The surface this nanobody covered was a mostly helical patch on RsmD, a 16S rRNA guanine methyltransferase from Burkholderiaceae, with exposed leucines set among charged residues. Nothing was tested at the bench, so all structures and binding effects here were computed.

The target sequence was: MSGHPNRIRIIGGVWRSRQISVLSQEGLRPSSDRVRETLFNWLGQDLSGLKVLDAFAGSGALGFESASRDAKEVVLIEKDKKIVAQLQSQYQLLLSSPIQGNLKVMQGDGIIHMGQANTAAYHLIFLDPPFNQPALLKQAVVEAARICDDHSGGGIYIECPTTQDLLELELLMPNWACSRQMQTTQTKAALFRRTSG

The starting nanobody was: EVQLVESGGGLVQPGGSLRLSCAASGFTVSEYIVAWFRQAPGKEREFVAESEPSGSTLYGASVVGRFTMSRDDSKNTVYLQMNSLRAEDTAVYYCAAADRDSDGNPRLYWGQGTLVTVSS

The predicted pose of the binder on its target:
């Protein structure tokens, strides 16, 4: 029996098939395999050259996947000290297979981090804040829209409850539009791309 | 016919204050999200602030703590109080509102903008 409910599998790249251990904590909900597979089909197999931000890193699944696919720089931001320690530990284990880019785990507030970043600081930003904090999601999309430049094939990726109206988020991002979306029974996921101006 | 008309812009020194107004007609601000955006020369339009009918507000990181948005539903008007102004706040400021048409599709309305210049 698969008795490891706190593990997720890296789908592609240098670390394909490696598993990462995640803490079982209230509010920590890793993206499903289906959601991650779909997202990285949208983004592609090779993320070379991209600067990636996982602003609410949690399990690290999206950030580690990006690093495995040779993203140039991956920054994982996480507030919780225990989760940060887990992310760093898992990163050290994964480094037995070296990556082409660089990955950095930072303890901090994803909103504050994005607020301090310059325009075009990142090509690809993952926004997966806690589902019970809808105001946090709105703040995050405002900041991500300012600092993301998707000219190289990235964008702004959002996970949210199925009840979240994506048009409310699109209003906050006047230079962006939803390019792809999907929904499971519990999760709405969307990739936003800059509109041709 | 829906109109949003901004006013209150002008020239102000760094550290100064301005209050912008957005008067709505043909559209009831008490039932909709209303927001302020700005566009500096050569830059893309940037989110500044949002007010929901509930009274909840949201601010961009570059203005939080300095700008305050408020609503006066009896006058169908929203305001943006801008304090501690900096040169980088120089921009045309736009009021915007959103509703949905009868098919549920979003409609976005923009004002004509009001220029704020922060300079010595």
């Amino acid at each position: 029996m698969s008795g490891h409910p706190n593990r997720i599998r890296i789908i592609g790249g240098v670390w394909r098939s490696r598993q990462i251990s995640v803490l079982s904590q209230e509010g920590l909900r890793p993206s499903s395999d289906r959601v991650r597979e779909t997202l990285f089909n949208w983004l592609g197999q090779d993320l070379s050259g991209l600067k990636v931000l996982d602003a609410f890193a949690g399990s690290g699944a999206l950030g580690f996947e990006s690093a495995s696919r040779d993203a140039k720089e991956v920054v994982l931001i996480e507030k919780d000290k225990k989760i940060v320690a887990q992310l760093q530990s898992q990163y050290q284990l994964l480094l037995s297979s070296p990556i082409q880019g660089n990955l950095k785990v930072m303890q901090g507030d994803g909103i504050i981090h994005m607020g301090q970043a310059n325009t075009a600081a990142y090509h690809l930003i993952f926004l997966d804040p806690p589902f019970n904090q809808p105001a946090l999601l709105k703040q995050a999309v405002v900041e991500a829209a300012r600092i993301c430049d998707d000219h190289s094939g990235g964008g702004i990726y959002i996970e949210c409850p199925t009840t979240q109206d994506l048009l409310e988020l699109e209003l906050l991002m006047p230079n962006w539009a939803c390019s792809r979306q999907m929904q499971t029974t519990q999760t709405k996921a969307a990739l936003f791309r800059r509109t041709s101006g | 016919e829906v109109q949003l008309v901004e006013s209150g812009g002008g020239l102000v020194q760094p550290g100064g204050s301005l209050r912008l107004s957005c008067a709505a007609s043909g559209f009831t601000v008490s039932e909709y999200i209303v927001a302020w955006f700005r566009q500096a020369p050569g830059k893309e339009r940037e989110f500044v602030a949002e007010s929901e009918p509930s009274g909840s507000t949201l601010y961009g990181a570059s203005v939080v703590g300095r700008f305050t948005m408020s609503r006066d539903d009896s006058k169908n008007t929203v305001y943006l109080q801008m304090n501690s102004l900096r040169a980088e706040d120089t921009a045309v400021y736009y009021c915007a509102a959103a509703d949905r048409d009868s098919d549920g599709n979003p409609r976005l309305y923009w004002g004509q903008g009001t220029l704020v210049t922060v300079s010595s």

Numbering runs sequentially along each chain, without an antibody scheme, and every change was in the binder. One helical stretch of the target presented K138, Q139, V142 and E143, and another L167, E168, L171 and L172. Nearby lay the loop residues D165, P174 and N175, and R194 on a strand. Initially, the binder's CDR2 faced K138, its CDR3 lay over L167 and L171, and its framework reached V142, L172 and P174. Each trial was built on, and compared with, the best design so far, the incumbent.

Trial 1 changed R to Y at position 100, P to M at 106 and L to R at 108, all in CDR3. The predicted effect was negative. These residues had formed a salt bridge with the target's D165 and touched its L167 and L171, respectively, but the variant could not be placed reliably. Removing a charge pair and putting a charge beside leucine were both plausible causes.

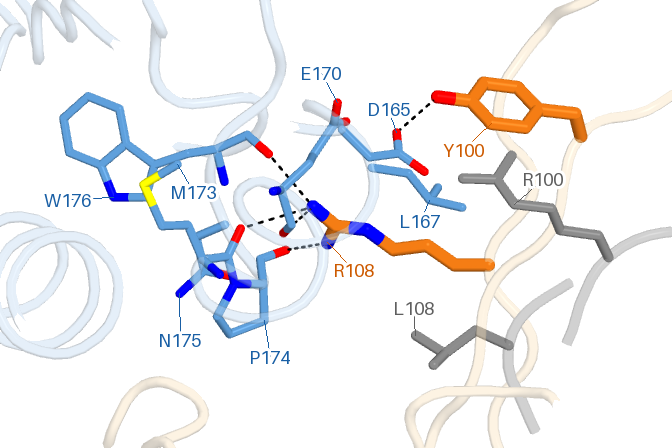
L to R at 108 and R to Y at 100 near target D165, L167 and P174, with old side chains gray, new ones orange and target residues blue. The close-ups each come from a single predicted structure, whose polar contacts are dashed; a bond that most other predictions lack is treated as absent in the text.

Trial 2 changed A to L at position 98 in CDR3, for a large predicted gain, and became the incumbent. Alanine had touched the target's L171, whereas leucine reached L167 and E168. The binder's I33, F37 and E50 also picked up target E168, L171 and L172, respectively, while its A61 left target G115. The larger nonpolar side chain probably filled space and settled the binder against this helix.

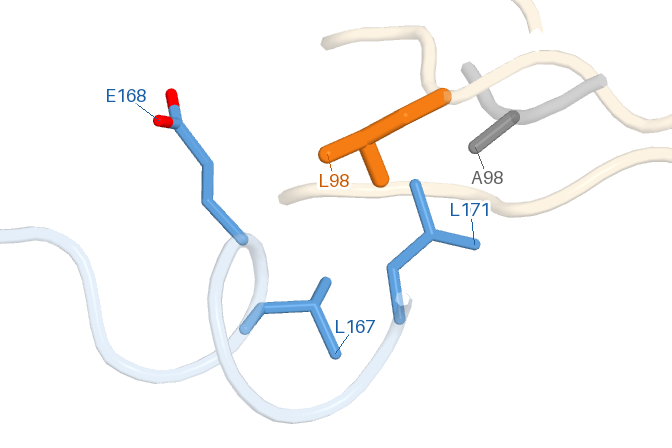
A to L at 98, with target L167, E168 and L171.

Trial 3 changed E to T at position 52 and L to G at 58, both in CDR2. A large predicted loss followed. The glutamate had paired with the target's K138, and the leucine had covered K138, Q139, V142 and L172. No dependable pose remained, perhaps because a charge and a nonpolar cover vanished together.

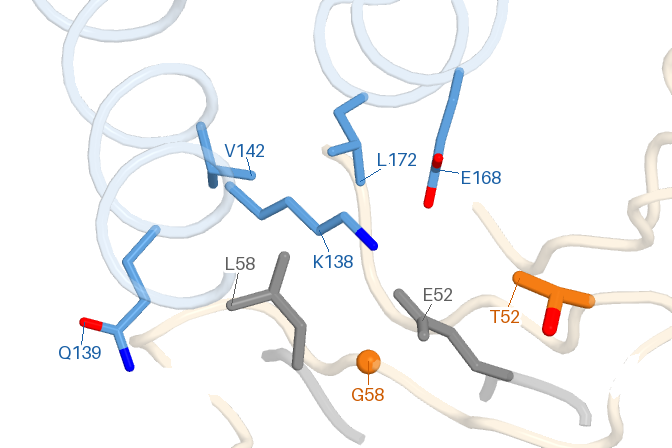
L to G at 58 and E to T at 52, with target K138, Q139, V142 and L172.

In trial 4, I to T at position 33, Y to H at 59 and P to S at 106 gave a predicted loss. In CDR1, isoleucine had rested against the target's E168, while threonine only grazed L171. Neither residue at 59 held a steady contact, and serine kept proline's contact with target L167. That suggested weaker packing at 33, though it was not isolated.

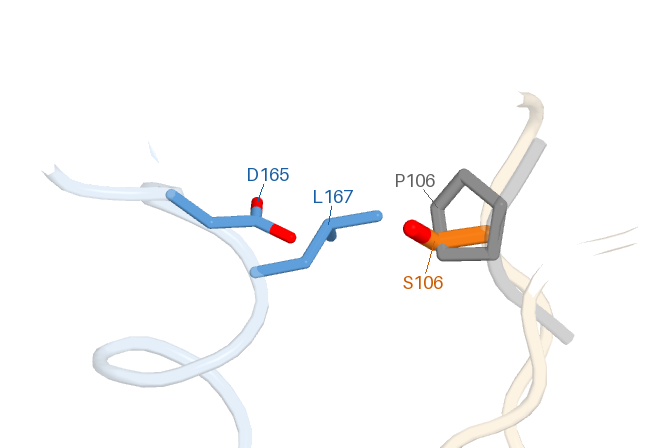
P to S at 106, with target D165 and L167.

Trial 5 changed L to I at position 98, and the predicted effect was negative. The side chain still met the target's E168 but traded L167 for L171. Isoleucine branches closer to the backbone, so shape apparently mattered as well as size.

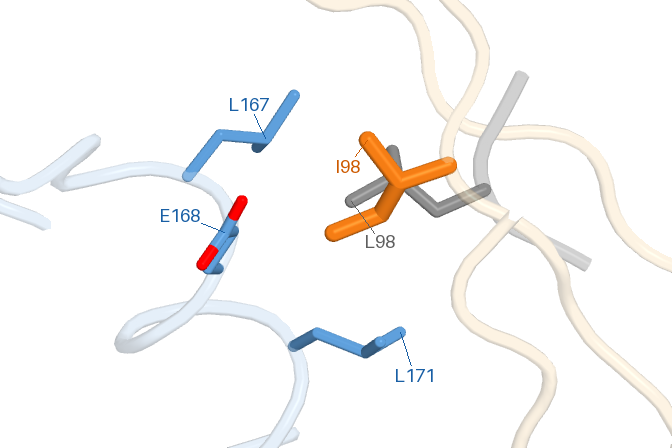
L to I at 98, with target L167, E168 and L171.

Trial 6, L to F at position 58, brought a large predicted loss. Leucine's packing across the target's K138, Q139, V142 and L172 gave way to an uncertain pose. The ring may have been hard to accommodate in this version of the binder, but the contacts offered no explanation.

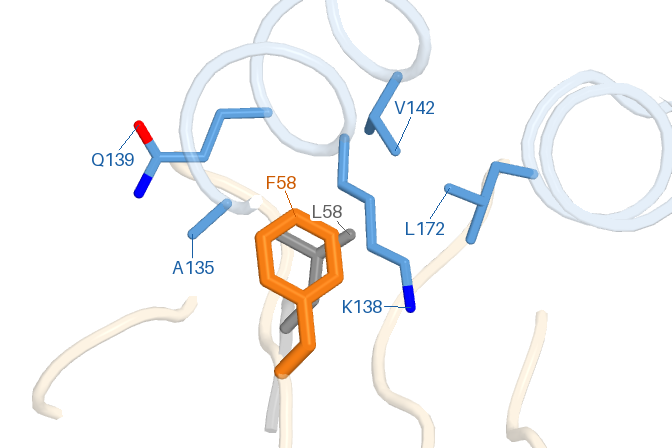
L to F at 58, with target K138, Q139, V142 and L172.

Trial 7 combined I to T at position 33, L to A at 98 and R to Q at 100. The predicted effect was strongly negative. The old residues had packed against the target's L167 and E168 and bridged to D165, and the variant had no reliable placement. Undoing the earlier gain at 98 probably contributed.

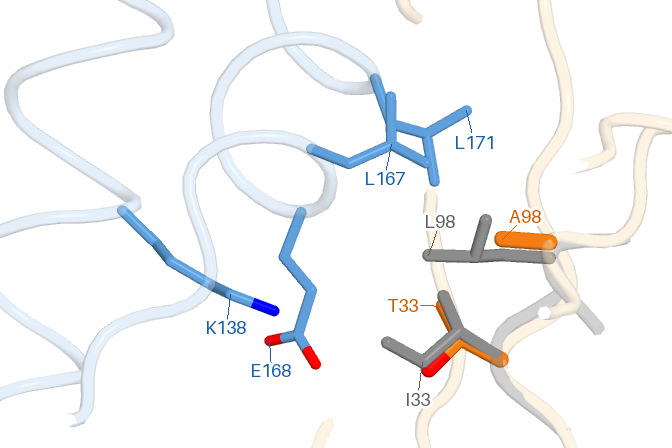
I to T at 33 and L to A at 98, overlaid on the earlier pose, with target L167, E168 and L171.

Trial 8 changed E to Q at position 52 and L to V at 58, with a predicted loss. Neutral glutamine merely brushed the target's K138, where glutamate had made a salt bridge. Valine kept K138 but no longer reached Q139, V142 or L172. Either could have been responsible.

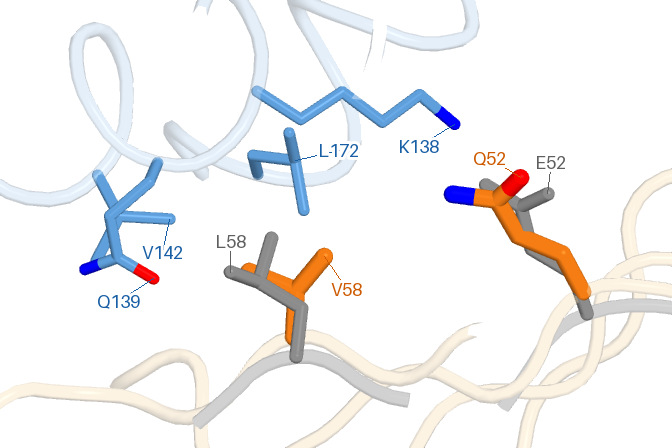
L to V at 58 and E to Q at 52, with target K138, Q139, V142 and L172.

Trial 9 changed L to I at position 58, P to G at 106 and L to I at 108. The predicted effect was positive, and all three were carried forward. Isoleucine at 108 added the target's L167 to its predecessor's L171 contact, while glycine largely withdrew from L167. Position 58 kept only target K138, as valine had, so broad coverage there was apparently not essential. Better CDR3 packing was a possible explanation, but no single change could take credit.

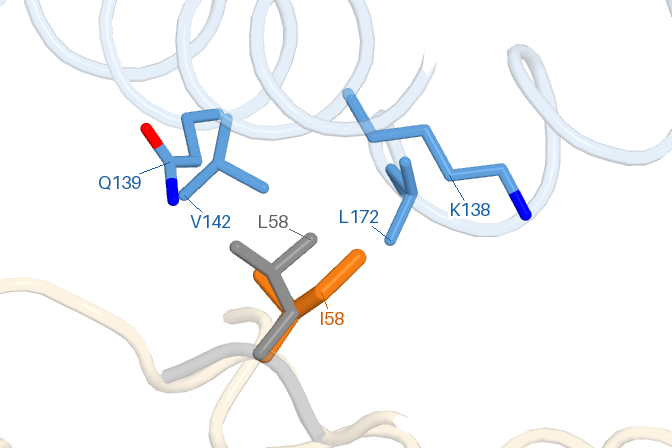
L to I at 58, with target K138, Q139, V142 and L172.

A to Q at position 35 and R to N at 100 made up trial 10, a large predicted loss. The CDR1 alanine had sat against the target's L171, and the arginine had paired with D165. The pose became unreliable. Glutamine may have crowded a nonpolar spot, and short, neutral asparagine could not replace the charge pair.

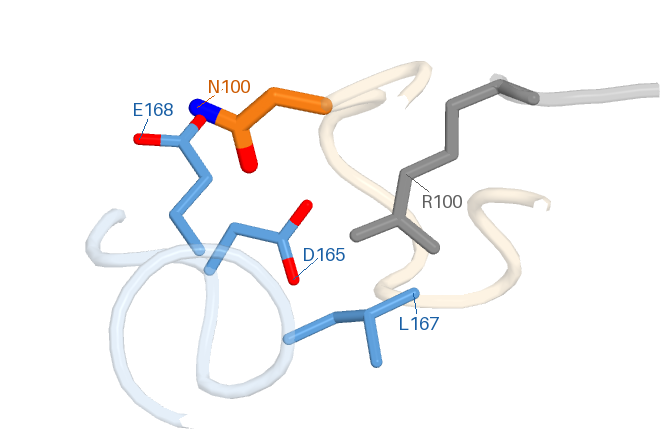
R to N at 100, overlaid on the earlier pose, with target D165, L167 and E168.

Trial 11 changed A to I at position 96 and L to F at 98, and the predicted effect was sharply negative. Position 96, previously without a steady contact, now touched the target's L171. Phenylalanine kept L167 and E168 and added L171 too. More contact thus did not mean a better design, possibly because the added bulk strained the fit.

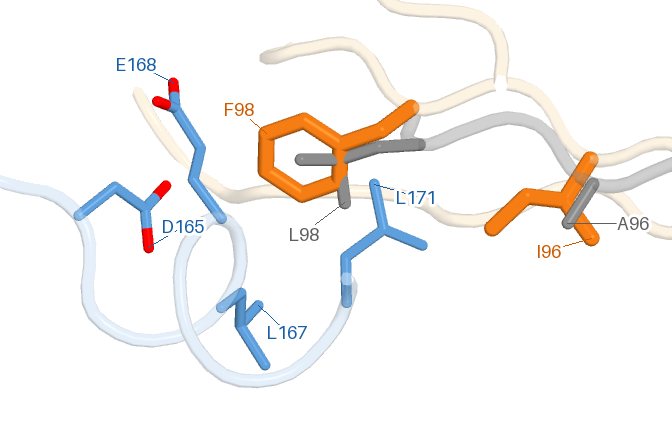
L to F at 98 and A to I at 96, with target L167, E168 and L171.

Trial 12 changed I to F at position 58, R to L at 100 and I to L at 108. The result was a large predicted loss. These positions had engaged the target's K138, D165 and the L167 and L171 pair, respectively, and now no trustworthy pose emerged. Again this coincided with replacing the binder's R100, though never on its own.

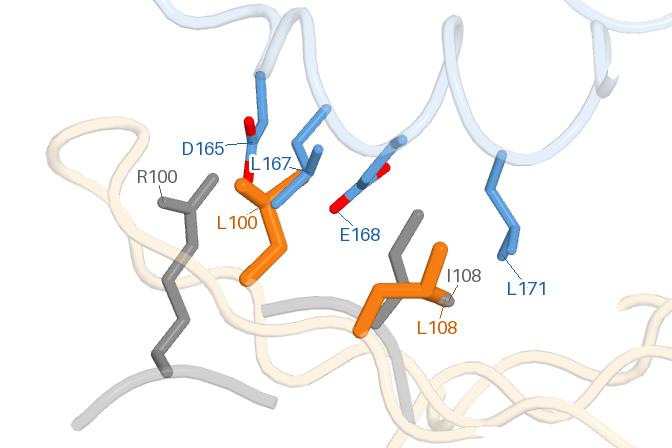
R to L at 100 and I to L at 108, overlaid on the earlier pose, with target D165, L167 and L171.

Trial 13 changed I to F at position 58 and D to Y at 99, giving a predicted gain and a new incumbent. The ring extended isoleucine's K138 contact across the target's Q139, V142 and L172. Neither residue at 99 touched the target steadily. The binder's I33 gained target L171 and its W110 gained P174, while its E50 lost L172. Since the ring had fared badly in trial 6, its value seemed to depend on CDR3, which now differed at 99, 106 and 108. Tyrosine may have helped indirectly.

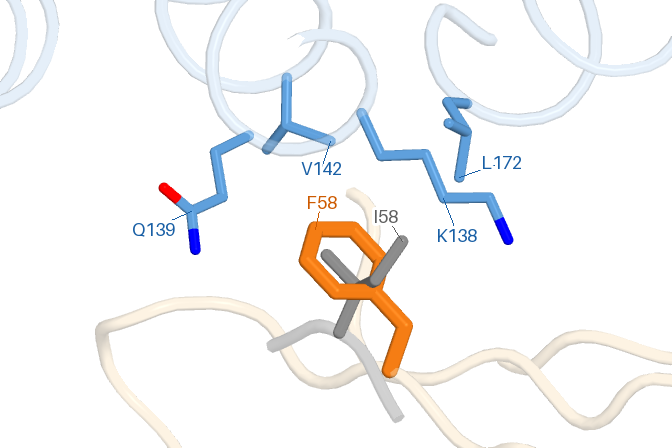
I to F at 58, with target K138, Q139, V142 and L172.

For trial 14, I to L at position 33, F to L at 58 and G to Y at 106, the predicted effect was strongly negative. Position 33 lost the target's E168 and position 58 lost V142, although tyrosine packed against L167. The binder's A35 and W110 also left target L171 and P174, and its R100 no longer bridged to D165. Such scattered losses suggested that the whole interface had shifted.

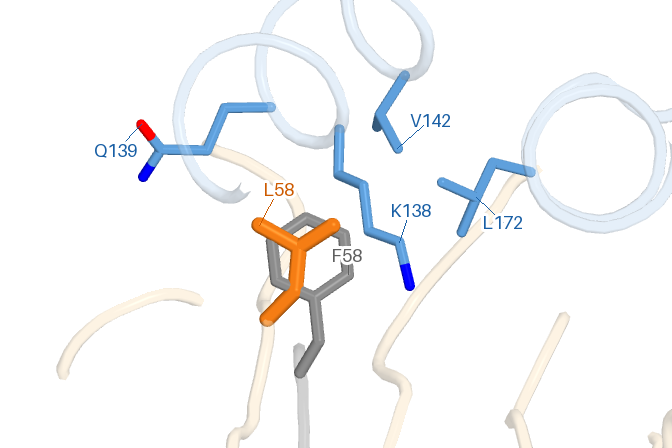
F to L at 58, with target K138, Q139, V142 and L172.

Trial 15 changed G to D at position 106 and produced a large predicted loss. Glycine had only skimmed the target's L167, whereas aspartate put a negative charge near its D165. The binder's I108 regained target L167, but its R100 lost the bridge to D165 and its W110 left P174. Repulsion between the acids was a likely cause.

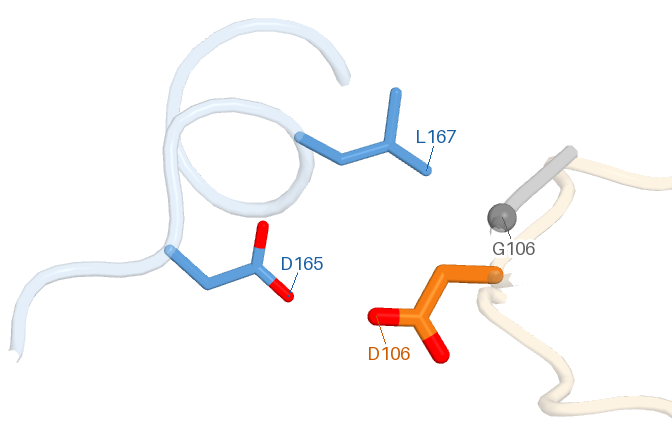
G to D at 106, with target D165 and L167.

The best design overall came from trial 13, with a confidently modelled interface and a large predicted gain over the start. It carried F58, L98, Y99, G106 and I108.

Its sequence was: EVQLVESGGGLVQPGGSLRLSCAASGFTVSEYIVAWFRQAPGKEREFVAESEPSGSTFYGASVVGRFTMSRDDSKNTVYLQMNSLRAEDTAVYYCAALYRDSDGNGRIYWGQGTLVTVSS

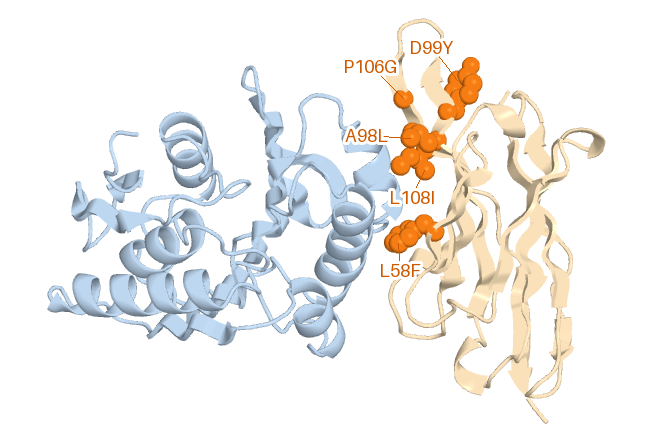
The final complex, with the target pale blue, the binder pale orange and side chains that differ from the start as orange spheres.

The predictions favored well-fitted nonpolar packing flanked by complementary charges. On the binder, that meant leucine at 98 against target L167 and E168, the clearest single gain, with I33, a small A35 and I108 around target L171. F58 covered the target's K138, Q139, V142 and L172, but was favored only alongside the remodelled CDR3. In the framework, F37, F47 and W110 spanned target V142, L171, L172 and P174, and R45 hydrogen-bonded through its backbone to N175, though these positions were never varied.

The favored charges were the binder's R100 opposite target D165, its E50 and E52 opposite K138, and its untested E44 opposite R194. The predictions argued against an acid at 106, isoleucine or alanine at 98, and added bulk at 96 and 98 together. They also disfavored every combination that removed the charge at 52 or 100.